# A nanobody against a PPR domain protein, swap by swap

Our target is a PROP1-like PPR domain-containing protein from fabids, possibly just one domain of it: MAMASSANKKKPKNNQTPESQFSCNLNFYSKSKDLHSAISLYDTALSQSTRLNQHHFNTLLYLCSISLNDPSTKDLSLRYGFRVFDHMVSNGIKTQ

Our starting binder is a nanobody of 119 residues: QVQLVESGGGLVQAGGTLKLSCAASGSGFSILAMAWYRQAPGKQRELVASIFFNGNTRYADSVKGRFTISKDNAENTLYLRMNSLKPEDTAVYYCKAYIFEDGTLRSYWGQGTQVTVSS

In silico complex, binder last:
Amino acid sequence: MAMASSANKKKPKNNQTPESQFSCNLNFYSKSKDLHSAISLYDTALSQSTRLNQHHFNTLLYLCSISLNDPSTKDLSLRYGFRVFDHMVSNGIKTQ
Amino acid sequence: QVQLVESGGGLVQAGGTLKLSCAASGSGFSILAMAWYRQAPGKQRELVASIFFNGNTRYADSVKGRFTISKDNAENTLYLRMNSLKPEDTAVYYCKAYIFEDGTLRSYWGQGTQVTVSS
């Protein structure tokens, strides 16, 4: 049986809004418990004025909370935990 | 489950002082942060002050220097001391808690306490 070369139809879908990219990467870093990458992602989103939703804030705050037990990430967790919390409550005021 | 009970509201003259309390009770939770919000008639609910579990605080610009948020960890009670009250501070004041339960961040509101400042 000879195998004929054929072009595969690809459906390139570039559905990369800043919010969509943030959500995908954050979910990945949360599953891998990678605080440093999640914080880098958060800082990048701030510099790009990316809007975050409640799920994003919950995920970041949870990741900070579980990172407190490791001395190597404790100070980072406390510092960013407060920043993320402060950002969340400032953002939440608008949704009343 | 967490229950929040506010107290300390009332009627006070302009320039006066009030102290609001919010007692948090229940089991099986860790408190990430607590906050006071207020809602005046016909206005949106706004953040007044917040306190993070490490003691860091934030204040709305309109209350800075007049209001103080604090928490008694032994009593698990949130306070708001309000000095130099103005008629514009008239609102229902709500306690809010941000709590981890089973690894999930949840938030709970109190029922609110009325503060009325007469001129």

The site is almost entirely helical. In the starting model, the binder's CDR2 loop covers target L68, L78, G81, F82 and F85 and forms a salt bridge to D86. CDR3 lies across target N58, L61, Y62, S65, F85, M88 and V89. CDR1 meets target L61 and F85, while the framework reaches V89, I93 and Q96.

All structures and binding effects here are computed, and none has been tested experimentally. Numbering runs sequentially along each chain, without an antibody scheme. Each step makes several swaps in the best design so far, which we call the incumbent.

## The loops over target L61 and F85

We begin with L32I, T57S and L105A, and the predicted effect on binding is strongly unfavorable. Beforehand, both binder leucines rest on target L61, and L105 also meets target N58. The variant cannot be placed reliably, so we have no new contacts to read. Alanine may leave too little side chain to cover that patch.

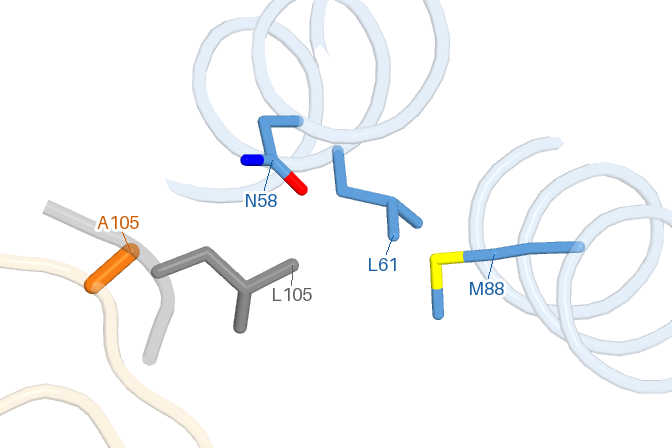
L105A laid onto the earlier pose near target N58, L61 and M88, with the old side chain gray, the new one orange and target residues blue. These views use one predicted model apiece and draw its polar contacts as dashes; the description keeps to bonds found in a majority of the models.

Next come R58N, F100M and G103F; relative to the starting design, modeled binding deteriorates sharply. Binder R58 pairs with target D86, and F100 lies against target L61, Y62 and S65. After the swaps, no dependable pose emerges. Losing the charge, losing the ring and crowding a glycine position are all plausible causes.

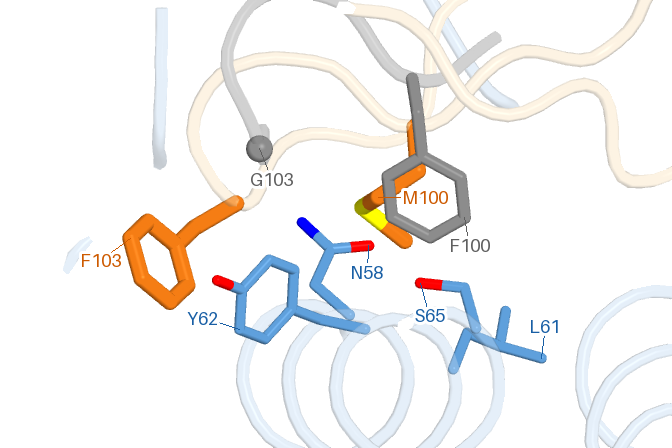
F100M and G103F with target N58, L61, Y62 and S65.

Under N54D, N56R and Y98W, predicted affinity goes up a great deal, and this becomes the incumbent. In CDR2, R56 keeps the contact with target F82 and adds a hydrogen bond to the backbone of target L78, which binder D54 only grazes. In CDR3, W98 covers target F85, M88 and V89, as tyrosine did. Arginine's reach and tryptophan's broader ring may both help, but we cannot separate them.

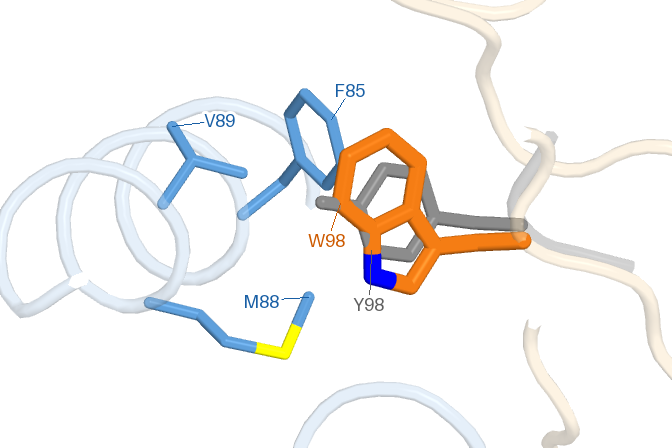
Y98W with target F85, M88 and V89.

For A33G and G103P, the computed call is favorable, and both carry forward. Glycine loosens CDR1's contact with target F85, while proline settles against target Y62. Elsewhere, binder Y37 gains a hydrogen bond to the backbone of target V89, binder D102 gains one to Y62, and binder S50 stops pressing on F85. Perhaps removing a methyl group makes room while proline steadies CDR3.

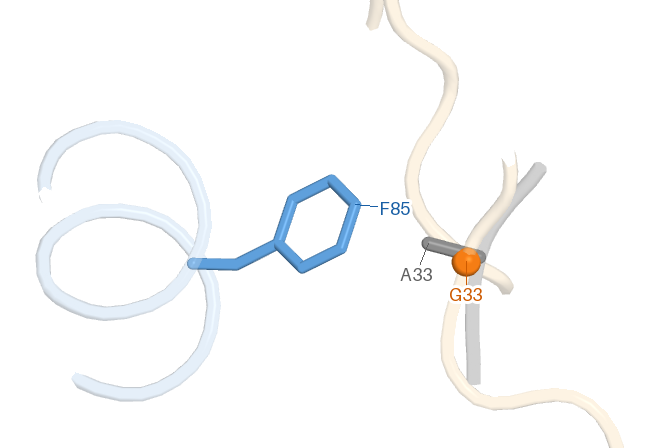
A33G with target F85.

## The salt bridge and the flanks of CDR3

Now take R56Y, R58K and S107A; against the incumbent, predicted binding deteriorates greatly. Tyrosine still lies on target F82 but gives up the hydrogen bond to target L78. Lysine preserves the salt bridge to target D86 but loses arginine's contact with F82, and alanine drops a faint touch on target Q96. Keeping the charge pair is apparently not enough.

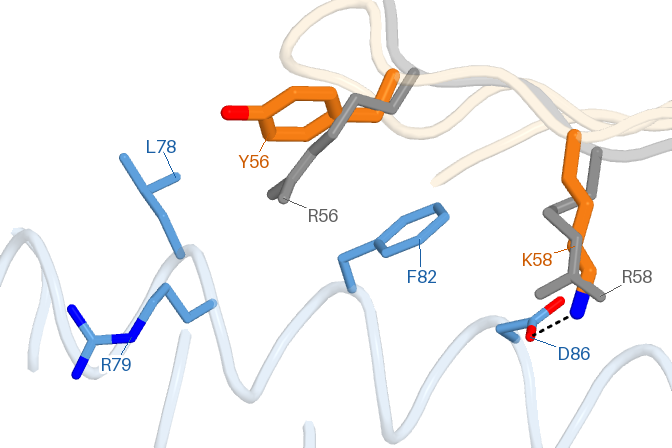
R58K and R56Y with target L78, R79, F82 and D86.

With L32Y, K96W and P103L, expected affinity goes down steeply. In the incumbent, binder L32 sits on target L61, K96 brushes target T95, and P103 rests on target Y62. The variant has no trustworthy pose. All three replacements are bulkier, so crowding is a reasonable guess.

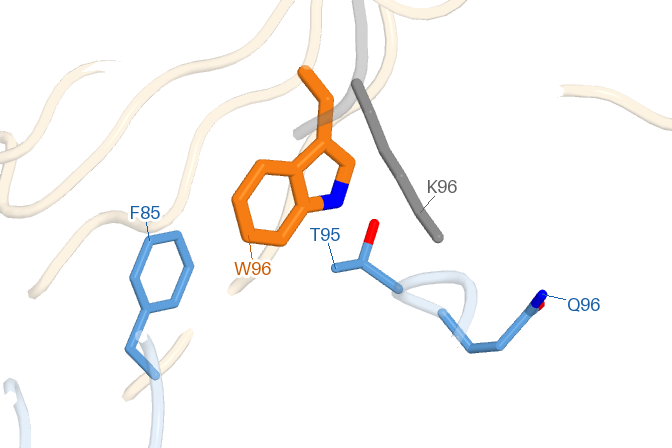
K96W with target F85, T95 and Q96.

We evaluate L32G, R58A and L105W, and the prediction is strongly unfavorable. The first two swaps strip away side chains that meet target L61, F82 and D86. The third puts a large ring where leucine fits against target N58, L61 and M88. With the binder's placement uncertain, we cannot tell whether lost contact or added bulk matters more.

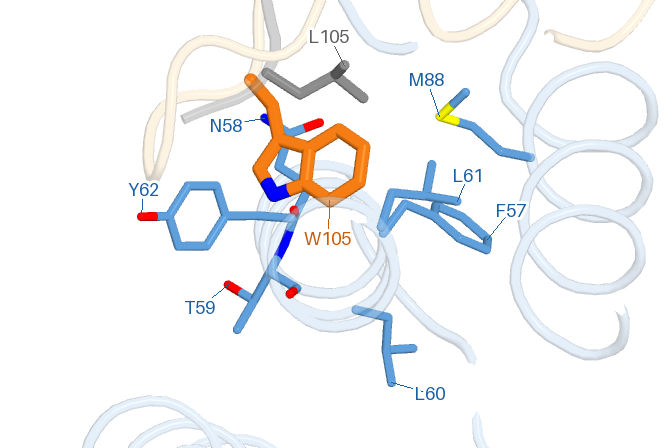
L105W laid onto the earlier pose, with target residues including N58, L61, Y62 and M88.

The next step is T57S with R58Y, and modeled binding falls far below the incumbent's. Tyrosine hardly reaches target D86, and both the salt bridge and arginine's contact with target F82 disappear. Serine loses a marginal touch on F82, and binder P103 comes off target Y62, although binder L47 picks up target S90. The missing arginine seems the likelier cause.

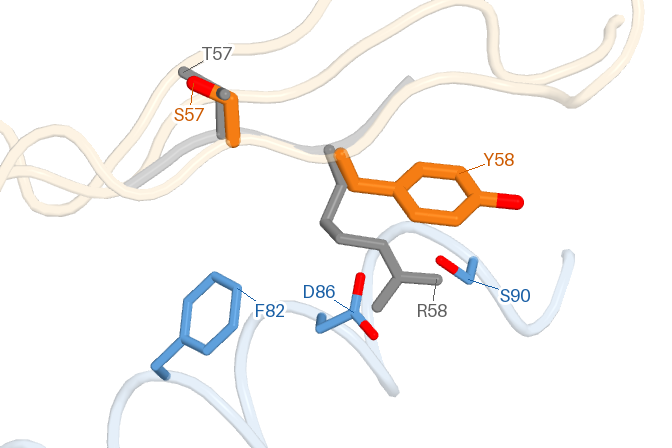
R58Y and T57S with target F82, D86 and S90.

## The hydrophobic surface from target Y62 to V89

Under A35L, F53I and F100L, computed affinity goes up, giving us a new incumbent with a shifted pose. Binder L35 reaches target F85 and V89, where alanine made no lasting contact. Binder position 53 moves from target L78 to L68, and L100 spans target Y62, S65 and I66, where phenylalanine had only Y62. The branched side chains may fit these helices more closely.

There are trades as well. Binder W98 exchanges target V89 for N58, and binder L105 gains target Y62, while binder P103 eases off it and Y37 loses its hydrogen bond.

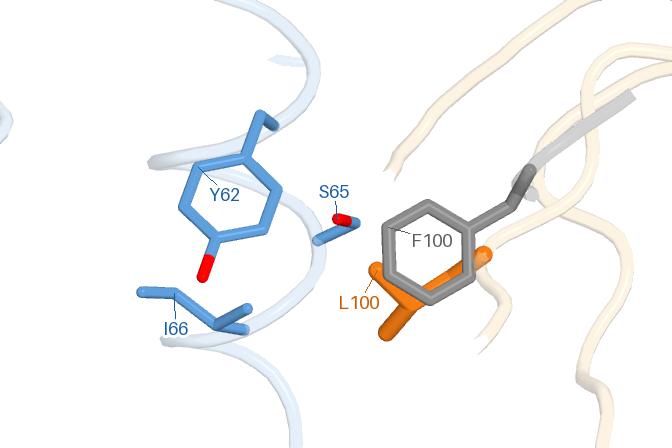
F100L with target Y62, S65 and I66.

For L32I, I51M and P103D, the predicted effect is about neutral, so the incumbent stays. Isoleucine keeps leucine's contacts with target L61 and S65, binder position 51 still only skims target F85, and aspartate hydrogen-bonds to target Y62. Binder W98 trades target F85 for L61 among other adjustments, so gains and losses may cancel. Since L32I is tolerated here, it may not have driven the first step's decline.

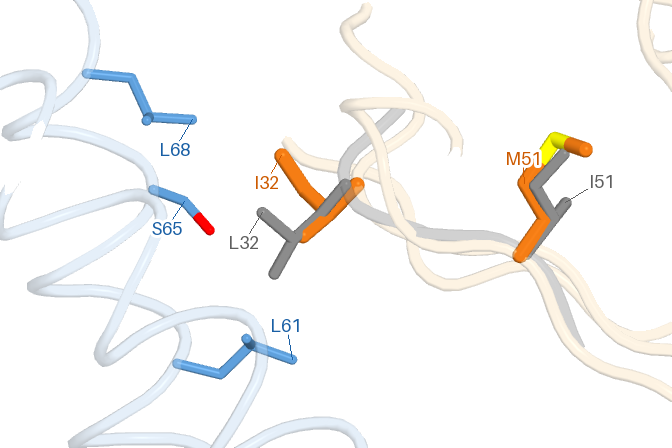
L32I and I51M with target L61, S65 and L68.

Consider L32V, F52M and I53F; relative to the incumbent, expected binding deteriorates severely. Binder F52 had been lying across target G81, F82 and F85, with L32 on target L61 and S65 and I53 on L68. Now no reliable pose is found. A glycine in a helix leaves a shallow hollow that suits a flat ring, and methionine may fill it poorly.

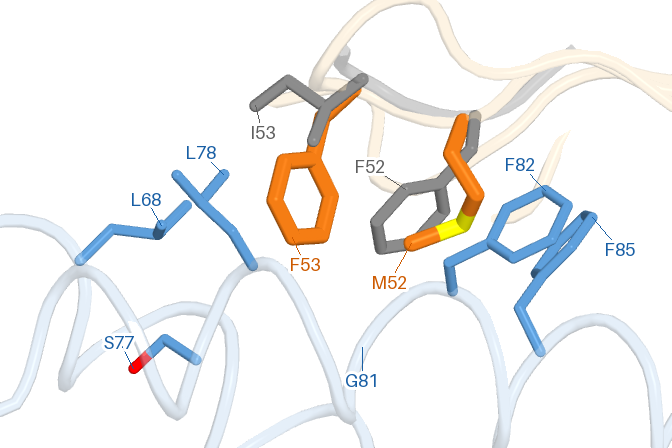
F52M and I53F with target L68, L78, G81, F82 and F85 among the residues drawn.

With G33D and F52R, predicted affinity goes far down. Binder G33 and F52 both border target F85, and the swaps bring charges to that nonpolar patch. The model offers no convincing placement, but the cost of taking charged groups out of water is a likely explanation.

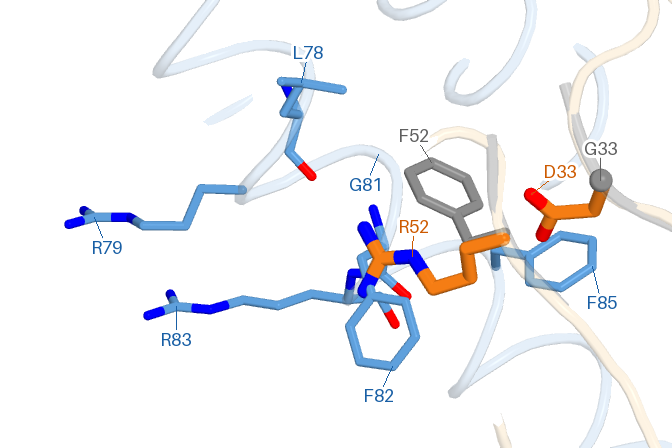
F52R and G33D laid onto the earlier pose, with target residues including G81, F82 and F85.

## Around target F85, M88 and Y62

We evaluate I53L with W98F, and the computed call is unfavorable. Leucine only brushes target L68 and L78, whereas isoleucine sat against L68. Phenylalanine keeps target F85 and M88 but loses target N58, and a new contact between binder S50 and F85 apparently does not compensate. Branching and ring size may both matter.

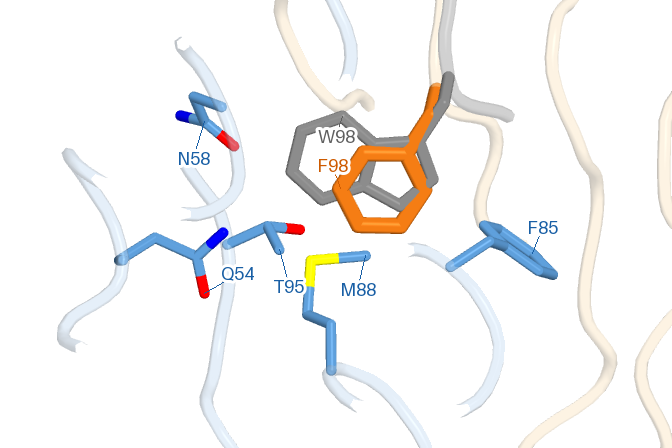
W98F with target Q54, N58, F85, M88 and T95.

L35A, W98Y and L100F restore three starting residues; against the incumbent, modeled binding deteriorates. Alanine lets go of target F85 and V89, tyrosine trades target N58 for V89, and phenylalanine misses target I66. Binder Y37 regains its hydrogen bond and D54 meets target L78, but binder I53, R58 and L105 each lose a contact. The lost packing seems to outweigh the gains.

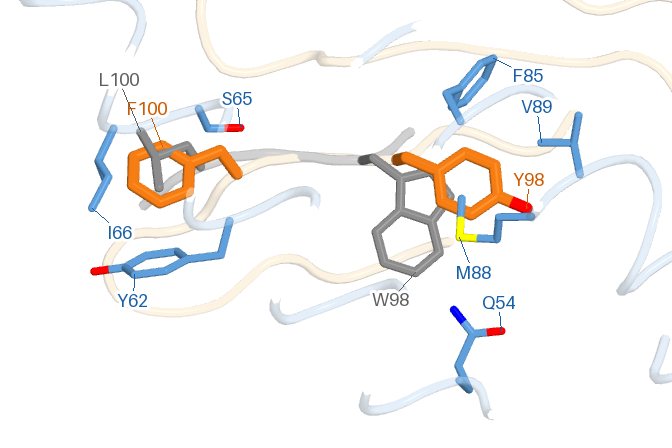
W98Y and L100F with target residues including Y62, S65, I66, F85, M88 and V89.

Under G33Q and P103N, expected affinity goes down sharply. The original residues touch target F85 and Y62 only lightly, and the variant has no settled pose, so contacts alone do not explain this. Glutamine may need room that glycine does not, or CDR3 may miss proline's rigidity.

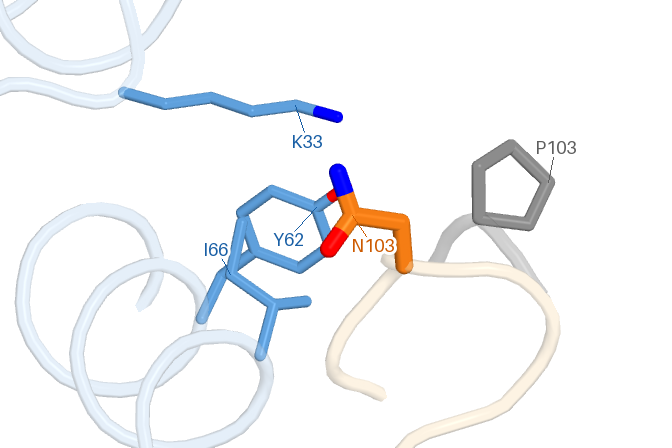
P103N laid onto the earlier pose near target K33, Y62 and I66.

For G33M and W98V, the prediction is strongly unfavorable. Again the binder cannot be positioned with confidence. Valine is probably too short to replace tryptophan across target N58, F85 and M88, while methionine may crowd F85, which glycine just skirts.

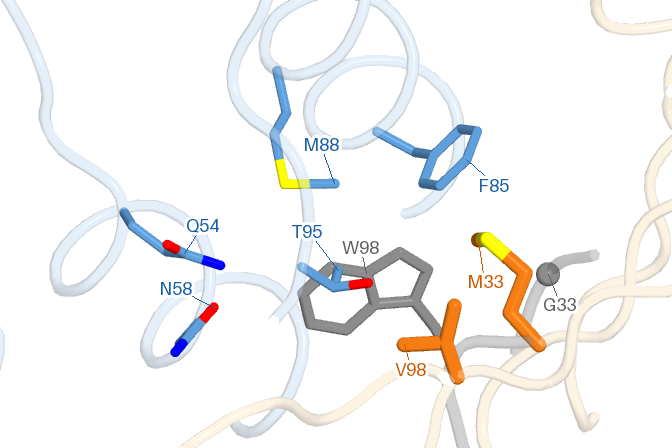
W98V and G33M with target Q54, N58, F85, M88 and T95.

## The whole interface

The best design comes from the ninth step and carries A33G, A35L, F53I, N54D, N56R, Y98W, F100L and G103P. Its interface is modeled with confidence, and it is predicted to bind far better than the start.

Here is its sequence: QVQLVESGGGLVQAGGTLKLSCAASGSGFSILGMLWYRQAPGKQRELVASIFIDGRTRYADSVKGRFTISKDNAENTLYLRMNSLKPEDTAVYYCKAWILEDPTLRSYWGQGTQVTVSS

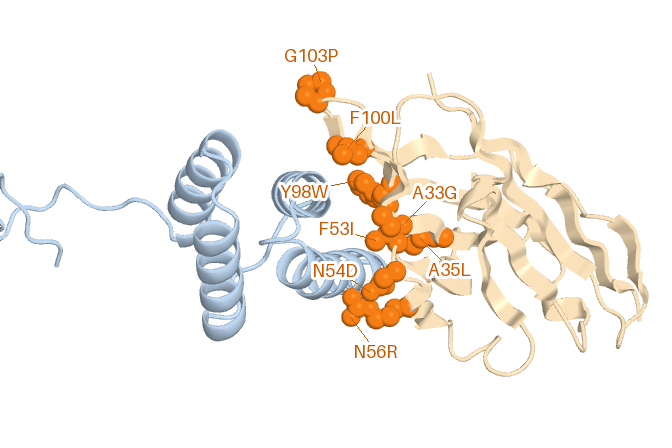
The final complex, with the target pale blue, the binder pale orange and side chains that differ from the start as orange spheres.

So what does this target want? No swap was tested alone, so each preference is an inference. The predictions favor a hydrophobic center around target F85, with aromatic F52 and W98 on the binder and leucines at 35 and 47 covering target V89. Along target L61 to L68, they favor medium, branched side chains: binder L32, I53, L100 and L105, with isoleucine tolerated at 32. Beside target F82 they favor two binder arginines, R56 for the backbone of target L78 and R58 for target D86.

The predictions also favor keeping binder position 33 tiny, since every design with a side chain larger than alanine there fares far worse. They argue against replacing R58, even with lysine, removing the ring at 52, shrinking W98, or making 105 much smaller or larger than leucine.